# Fitting a nanobody to a winged helix regulator

How do you grip a surface that mixes water-loving and oily chemistry? Our site, on a bacterial two-component transcriptional regulator of the winged helix family, sets glutamines and arginines beside prolines, valines and glycines. A binder has to cover the nonpolar patches while compensating any polar groups it strips of water.

The target sequence: MVDAGDLVIDLGAATVTRAGERVHLTPREWGVLQMLVAHRGRLVTQRQLLQTVWGPAYTEETQYLRVYMGQLRRKLETDPAHPRHLITEAGRGYRFEVPAAGERPSEDR

The starting nanobody: QVQLVETGGGLVQAGGSLRLSCAASGNLSNIIRMGWFRQAPGKQRELVAAIWTSGVTDYADSVKGRFTISRDNTKGSVYLQMNSLKPEDTAVYYCAAVVISSSGDVTWYWGRGTQVTVSS

Computed backbone of the complex, before any changes:
């Protein structure tokens, strides 16, 4: 169970709620999200995501990841254009962040 | 640390059915996903079906509606029911398991594969 304020992710139950409402994820969206949440705070490379969710033959299809990350952000982020949880590491991969409860992103120094 | 053994492959006529079984042994506690991949001669290994420990399933478009993946939670066994088989399904089928360590490392384990041959 990962509690990020309005976003609650239960890896064991394969459920995601946002502001108390169940969010529907496709199997591939779930696969990508689960990988990032399981490694929260750490980089998950494009290759790791492709190989784990699609299979070992998928090493260069980074456009799939970009599409799925956009879909996840639209479903899970308060502002998809300025994500707080689903962070891009340019040219490398993605990371899931859990900010401290009640903390505003720009004020934490 | 995970060993996978596939059974159930063989020769079958088009339109027929087969059931593949995969027995897992070793340290099963960190498996997050199991599934079936296949590789036909001259082609890359491709995902057929997968099941997450939560029960969420995923299928390749080419097998949707014909194949069903299932899992025995108590034994760590995974099954692939293959119905309405076509010659295009001919391949070596591999069981796979994905393990995430407490440090977050992802490791793939593979069985040796079982041949499925569908004659027209």
């Amino acid at each position: 169970m990962v509690d990020a304020g309005d976003l609650v992710i239960d890896l064991g139950a394969a459920t995601v709620t946002r502001a108390g409402e169940r969010v529907h994820l496709t199997p591939r969206e779930w696969g990508v999200l689960q990988m990032l949440v399981a490694h929260r705070g750490r980089l998950v490379t494009q290759r790791q995501l492709l190989q784990t969710v699609w299979g070992p033959a998928y090493t260069e299809e980074t456009q799939y990841l970009r599409v799925y990350m956009g879909q996840l952000r639209r479903k899970l982020e308060t502002d998809p254009a300025h994500p707080r949880h689903l962070i891009t590491e340019a040219g490398r991969g993605y990371r899931f962040e859990v900010p401290a409860a009640g903390e505003r992103p720009s004020e934490d120094r | 640390q995970v060993q996978l053994v596939e059974t159930g492959g063989g020769l079958v006529q088009a339109g027929g059915s087969l059931r593949l079984s995969c027995a897992a042994s070793g340290n099963l506690s960190n498996i997050i996903r199991m599934g079936w991949f296949r590789q036909a001669p001259g082609k890359q290994r491709e995902l057929v079906a997968a099941i997450w420990t939560s029960g969420v399933t995923d299928y390749a478009d080419s097998v949707k509606g014909r194949f069903t993946i299932s899992r025995d939670n108590t034994k760590g066994s995974v099954y692939l029911q293959m119905n309405s088989l076509k010659p295009e399904d001919t391949a070596v089928y591999y069981c796979a398991a994905v393990v995430i360590s407490s440090s977050g490392d992802v490791t793939w384990y593979w069985g040796r594969g079982t041949q499925v041959t569908v004659s027209s």

All structures and binding outcomes here are computed, not measured. Residues are numbered sequentially along each chain, without an antibody numbering scheme.

The nanobody meets the site with its binding loops, CDR1, CDR2 and CDR3, and part of its framework. Each round makes one swap in the best design so far, and only a predicted improvement is carried forward.

## Round 1: p.Trp52Asn

In the binder's CDR2, Trp52 rests against target Gly31 and Gln34. Swapping it for asparagine gives worse predicted binding than the starting design.

The variant has no reliable modelled pose. Glycine leaves an open patch on a helix, which a broad indole ring probably covers better than a small amide can.

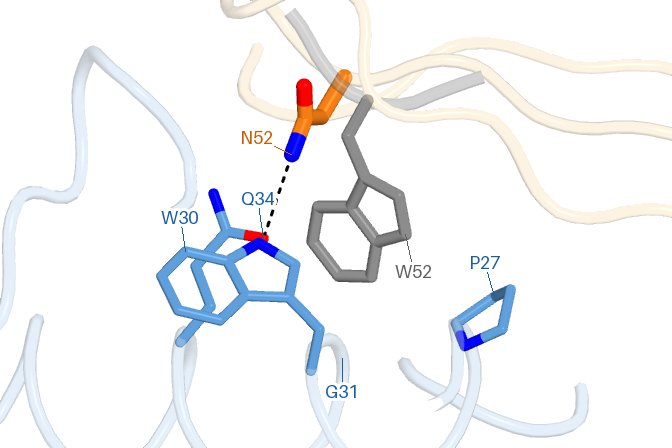
The p.Trp52Asn swap, with the old side chain in gray, the new one in orange, and target Pro27, Trp30, Gly31 and Gln34 in blue. Throughout, dashed lines are the polar contacts of just the one model drawn; only those that persist from model to model count as bonds in the text.

## Round 2: p.Arg33His

Binder Arg33, in CDR1, hydrogen bonds to the backbone of target Thr52 and Val53 and leans on Val53. With histidine here, the predicted grip is looser than before.

Its placement is uncertain. Histidine is shorter and usually neutral, so it may serve those backbone carbonyls poorly.

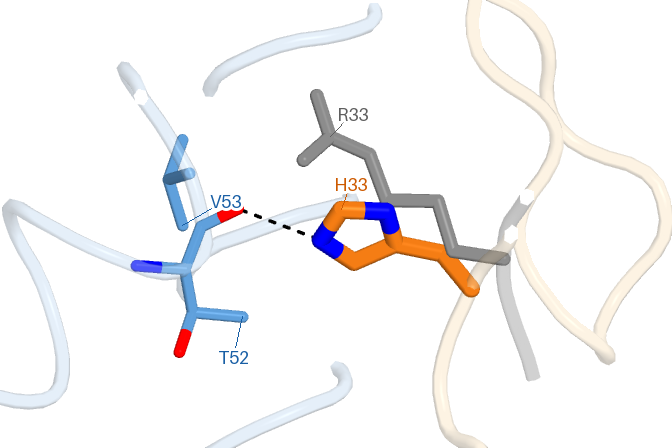
The p.Arg33His swap beside target Thr52 and Val53.

## Round 3: p.Arg33Phe

Phenylalanine now replaces the same arginine, the binder's link to target Thr52 and Val53. It would seem that this leaves predicted affinity lower.

No dependable binding arrangement emerges. A phenyl ring could pack against valine, but it cannot donate hydrogen bonds, which is the likely shortcoming.

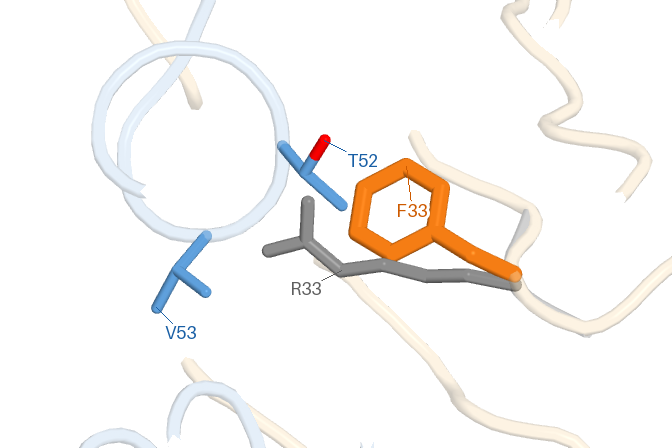
The p.Arg33Phe variant laid onto the earlier pose, near target Thr52 and Val53.

## Round 4: p.Asp58Gly

Binder Asp58, in CDR2, touches target Pro27 and forms a salt bridge with Arg28. Trading it for glycine seems to diminish computed affinity.

The resulting complex is too uncertain to read. Removing the side chain presumably sacrifices the charge pair and may also loosen the backbone.

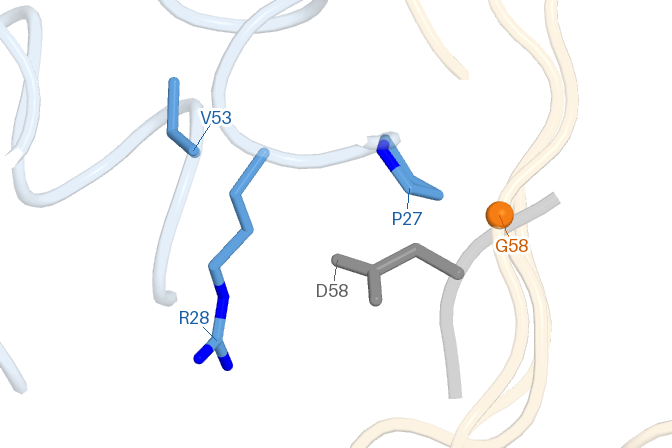
The p.Asp58Gly swap with target Pro27, Arg28 and Val53.

## Round 5: p.Asp58Ser

Serine takes the place of binder Asp58, opposite target Pro27 and Arg28. The direction for predicted binding is downward.

The model offers no trustworthy contacts, but a short, neutral hydroxyl is probably a weak substitute for a carboxylate facing arginine.

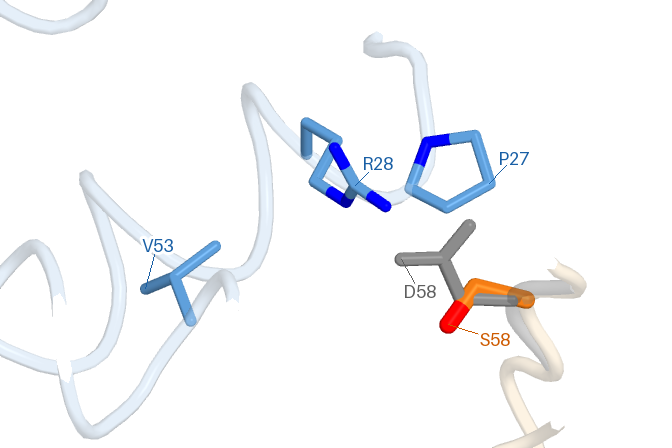
The p.Asp58Ser variant overlaid on the earlier pose, with target Pro27, Arg28 and Val53.

## Round 6: p.Ser54Asp

Ser54 in the binder's CDR2 only grazes target Leu11, Gly12, Ala14 and Trp30. Against the best design so far, still the original, aspartate is predicted to bind worse.

Where this variant sits is unclear. These neighbours are largely nonpolar, so a charge may lose water here without gaining a partner.

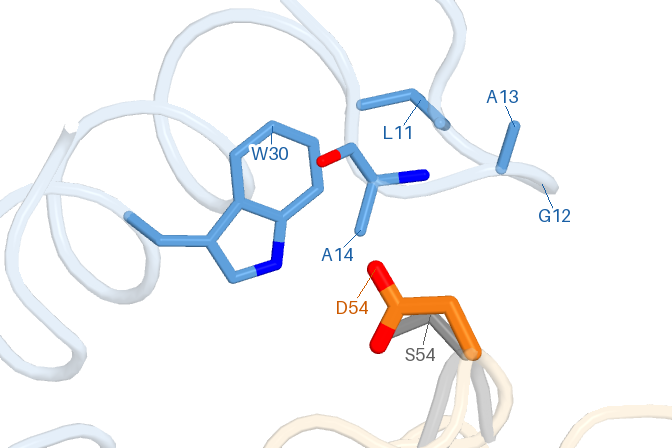
The p.Ser54Asp variant placed on the earlier pose, near target Leu11, Gly12, Ala14 and Trp30.

## Round 7: p.Arg33Leu

This swap puts leucine where binder Arg33 reaches the backbone of target Thr52 and Val53. The variant's modelled hold on the target is weaker.

It finds no convincing pose. An all-hydrocarbon side chain would leave those carbonyls without their donor, a plausible cause.

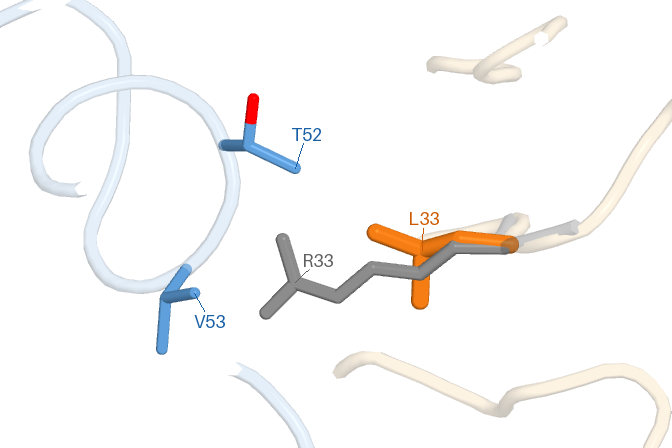
The p.Arg33Leu variant laid onto the earlier pose, beside target Thr52 and Val53.

## Round 8: p.Arg33Tyr

Tyrosine brings a ring and a hydroxyl to binder position 33, where arginine bonds to target Thr52 and Val53. Expected affinity appears to end up lower.

The geometry is unresolved. Tyrosine can donate a hydrogen bond, but it lacks positive charge and its rigid ring may aim the hydroxyl poorly.

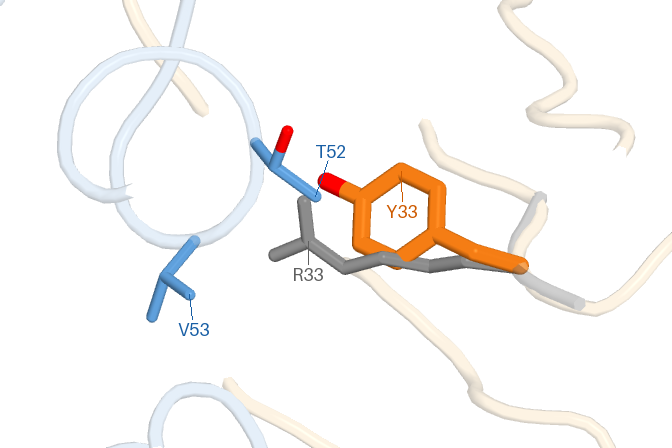
The p.Arg33Tyr variant overlaid on the earlier pose, with target Thr52 and Val53.

## Round 9: p.Gly104Ala

Gly104, in the binder's CDR3, has no lasting contact with the target. Changing it to alanine seems to enhance predicted affinity, and the swap is kept.

Ala104 nestles against target His39, while its backbone hydrogen bonds to Gln48. The added methyl group probably supplies some packing and also restrains a flexible loop in a useful shape.

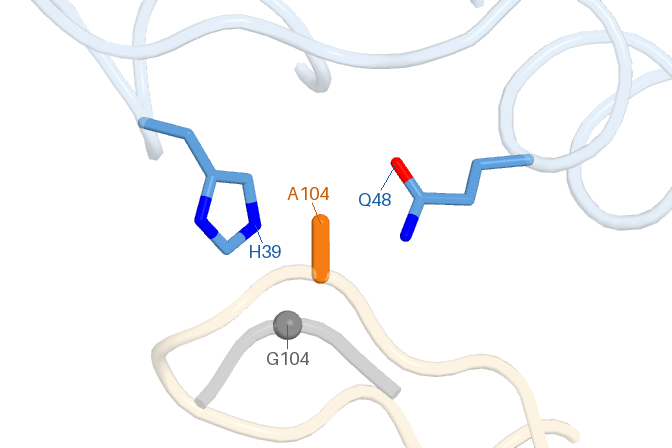
The p.Gly104Ala swap near target His39 and Gln48, with the old binder laid onto the new pose.

## Round 10: p.Ala104Thr

The binder's new Ala104, in contact with target His39 and Gln48, becomes threonine. Predicted binding heads sharply downward, so alanine stays.

The variant cannot be placed with confidence. Threonine branches right next to the backbone, and may crowd the histidine or bend the loop.

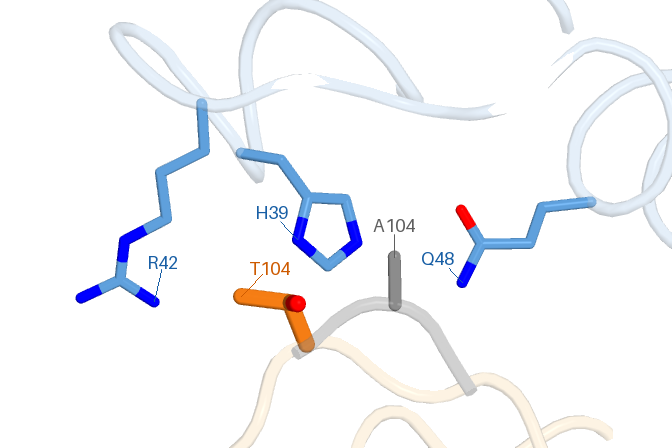
The p.Ala104Thr swap with target His39, Arg42 and Gln48.

## Round 11: p.Asp105Tyr

Next along CDR3, binder Asp105 just brushes target Gln48. Compared with the best design so far, a tyrosine here is predicted to bind far worse.

There is no reliable pose, and the faint original contact does not explain so large a drop. Perhaps aspartate helps shape the loop.

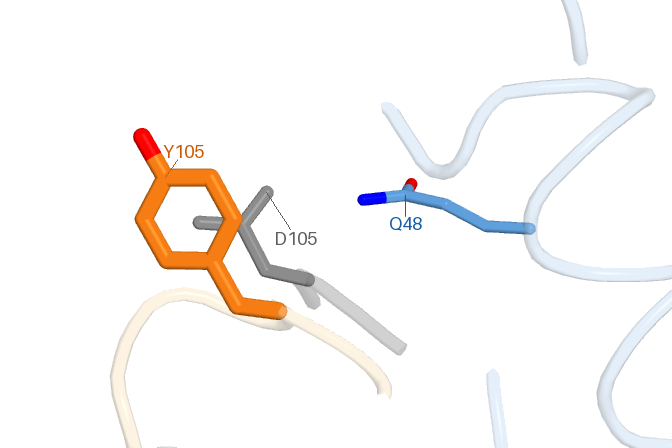
The p.Asp105Tyr swap beside target Gln48.

## Round 12: p.Arg33Lys

Lysine replaces binder Arg33, which bonds to the backbone of target Thr52 and Val53 and rests on Val53. The predicted grip is tighter than before, and Lys33 joins Ala104 in the design.

Lysine keeps the backbone hydrogen bonds, although the packing against Val53 goes. Alongside the histidine, phenylalanine, leucine and tyrosine results, this suggests that a flexible, positively charged donor is what counts. The contacts do not show why lysine beats arginine.

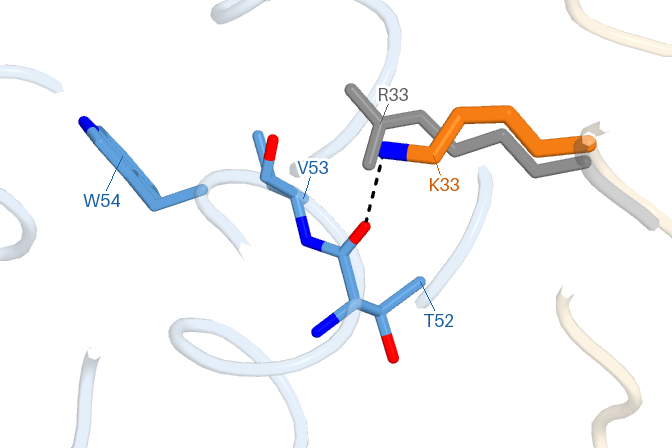
The p.Arg33Lys swap with target Thr52, Val53 and Trp54.

## Round 13: p.Trp108Ile

In the best design so far, CDR3's Trp108 hydrogen bonds to the backbone of target Gln51 and lies over Gly55 and Pro56. Isoleucine would seem to leave computed affinity much lower.

No credible arrangement results. Isoleucine has neither a flat ring nor a side-chain donor, so it probably forfeits both roles.

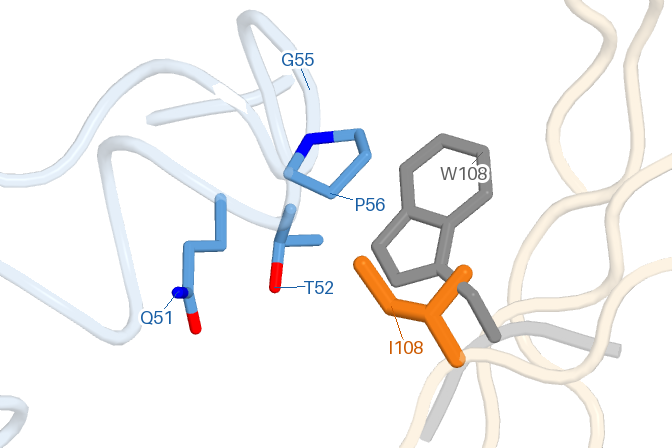
The p.Trp108Ile swap with target Gln51, Thr52, Gly55 and Pro56.

## Round 14: p.Ser54Trp

Binder Ser54 by now sits against target Ala14. Enlarging it to tryptophan seems to cut predicted affinity severely.

The new ring touches target Ala14, Trp30 and Gln34, but binder Trp52 loses its own contact with Gln34. The newcomer may be crowding a useful neighbour: extra contact at one position need not improve the whole interface.

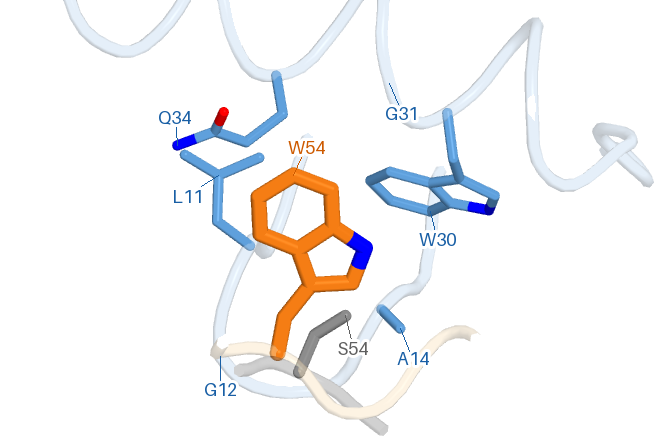
The p.Ser54Trp swap among target residues including Ala14, Trp30 and Gln34.

## Round 15: p.Ser103Gln

Glutamine replaces Ser103, a binder CDR3 residue that skims target His39, Arg42 and Gln48. Predicted binding shows no clear movement either way, so serine stays.

Gln103 makes only glancing contact with His39 and Gln48. The side chain probably contributes little in either form.

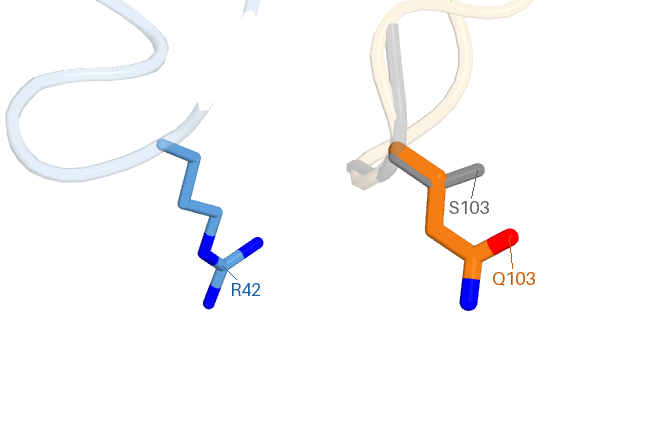
The p.Ser103Gln swap near target Arg42.

## Round 16: p.Asp58Asn

Binder Asp58, still touching target Pro27 and paired with Arg28, becomes asparagine. Set against the best design so far, its computed binding is worse.

Asn58 retains the Pro27 contact but loses the salt bridge. Because asparagine is nearly aspartate's shape without its charge, this points to the charge itself, consistent with the glycine and serine results.

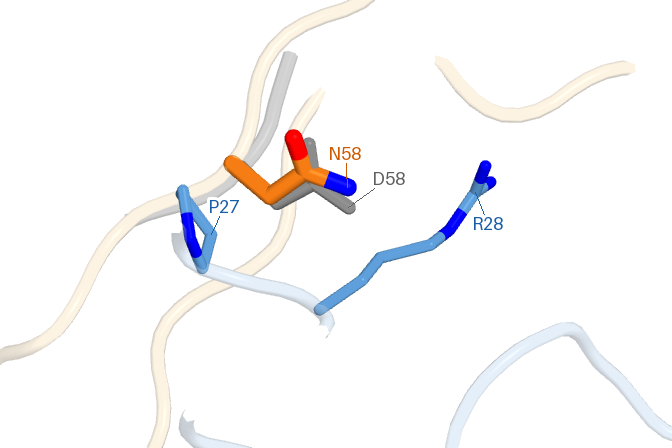
The p.Asp58Asn swap beside target Pro27 and Arg28.

## Round 17: p.Trp108Tyr

Tyrosine takes over from binder Trp108, which bonds to the backbone of target Gln51 and covers Gly55 and Pro56. The modelled grip tightens, and Tyr108 is carried forward.

Tyrosine preserves all those interactions. Elsewhere, binder Phe37 regains contact with target Pro56, while binder Asp105 and the backbone of Ser103 gain hydrogen bonds to target Gln48. Unlike isoleucine, tyrosine keeps both a ring and a donor, and being smaller than tryptophan may let CDR3 settle more snugly.

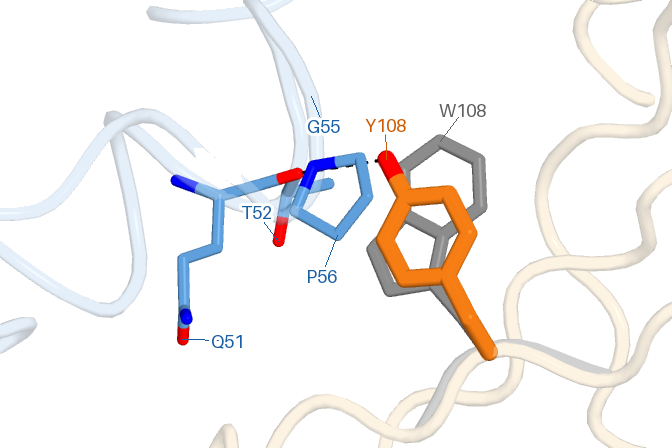
The p.Trp108Tyr swap with target Gln51, Thr52, Gly55 and Pro56.

## Round 18: p.Lys33Leu

Leucine now replaces binder Lys33, the hydrogen bond donor to the backbone of target Thr52 and Val53. It would seem to leave predicted affinity far lower.

The pose is again doubtful, as in round 7. Improvements in CDR3 apparently cannot make up for a missing charged donor here.

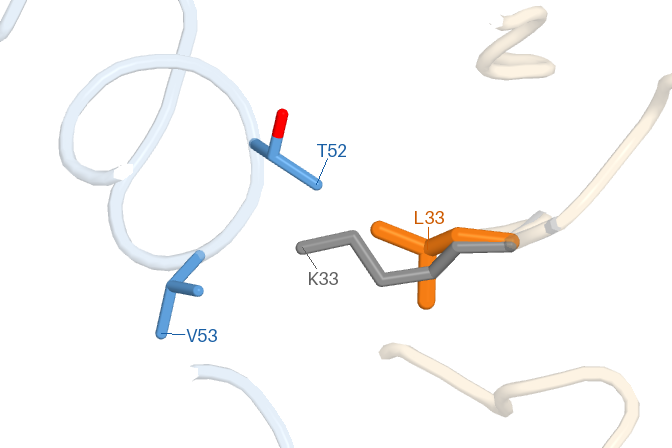
The p.Lys33Leu variant laid onto the earlier pose, near target Thr52 and Val53.

## Round 19: p.Val106Leu

Val106, in the binder's CDR3, fits against target Gln48 and Thr52. Lengthening it to leucine seems to diminish expected affinity, so valine stays.

Leu106 still touches Gln48 but trades Thr52 for Gln51. Binder Ile100 also loses contact with target Thr52, and the backbone bond from binder Ser103 to Gln48 disappears. The longer side chain probably nudges the loop out of position.

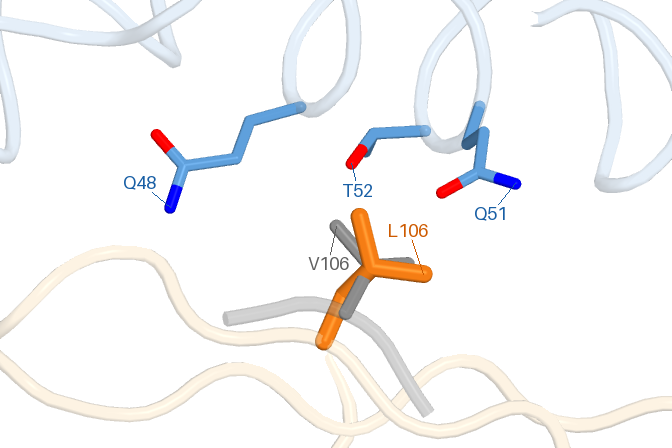
The p.Val106Leu swap with target Gln48, Gln51 and Thr52.

## What this target wants

The best design overall comes from round 17 and combines p.Gly104Ala, p.Arg33Lys and p.Trp108Tyr. It is predicted to bind far better than the start, with a confidently modelled interface.

Its sequence: QVQLVETGGGLVQAGGSLRLSCAASGNLSNIIKMGWFRQAPGKQRELVAAIWTSGVTDYADSVKGRFTISRDNTKGSVYLQMNSLKPEDTAVYYCAAVVISSSADVTYYWGRGTQVTVSS

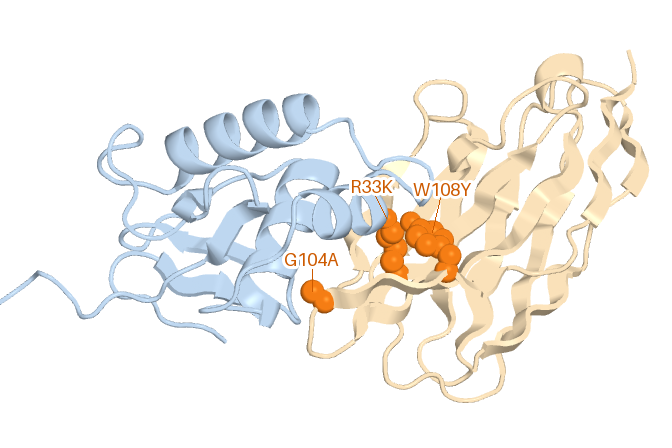
The whole final complex, with the target in pale blue, the binder in pale orange and the changed side chains, Lys33, Ala104 and Tyr108, as orange spheres.

The predictions favor well-placed charges. Binder position 33 needs a flexible, positive donor for the backbone of target Thr52 and Val53, with lysine ahead of arginine. Position 58 does best with a negative charge facing target Arg28.

They also favor aromatic rings over the target's glycines: binder Trp52 against Gly31 and Gln34, and binder Tyr108 across Gly55 and Pro56, where it also bonds to the Gln51 backbone. Near target His39, Gln48 and Thr52, CDR3 fares best with compact side chains, alanine at 104 and valine at 106. Binder Phe37, Val56, Ile100 and Trp110 add nonpolar packing, though no swap tests them.

By these predictions, the things to avoid are neutral replacements at binder positions 33 and 58, losing the ring at 52 or 108, a negative charge or large ring at 54, and extra bulk at 104 through 106.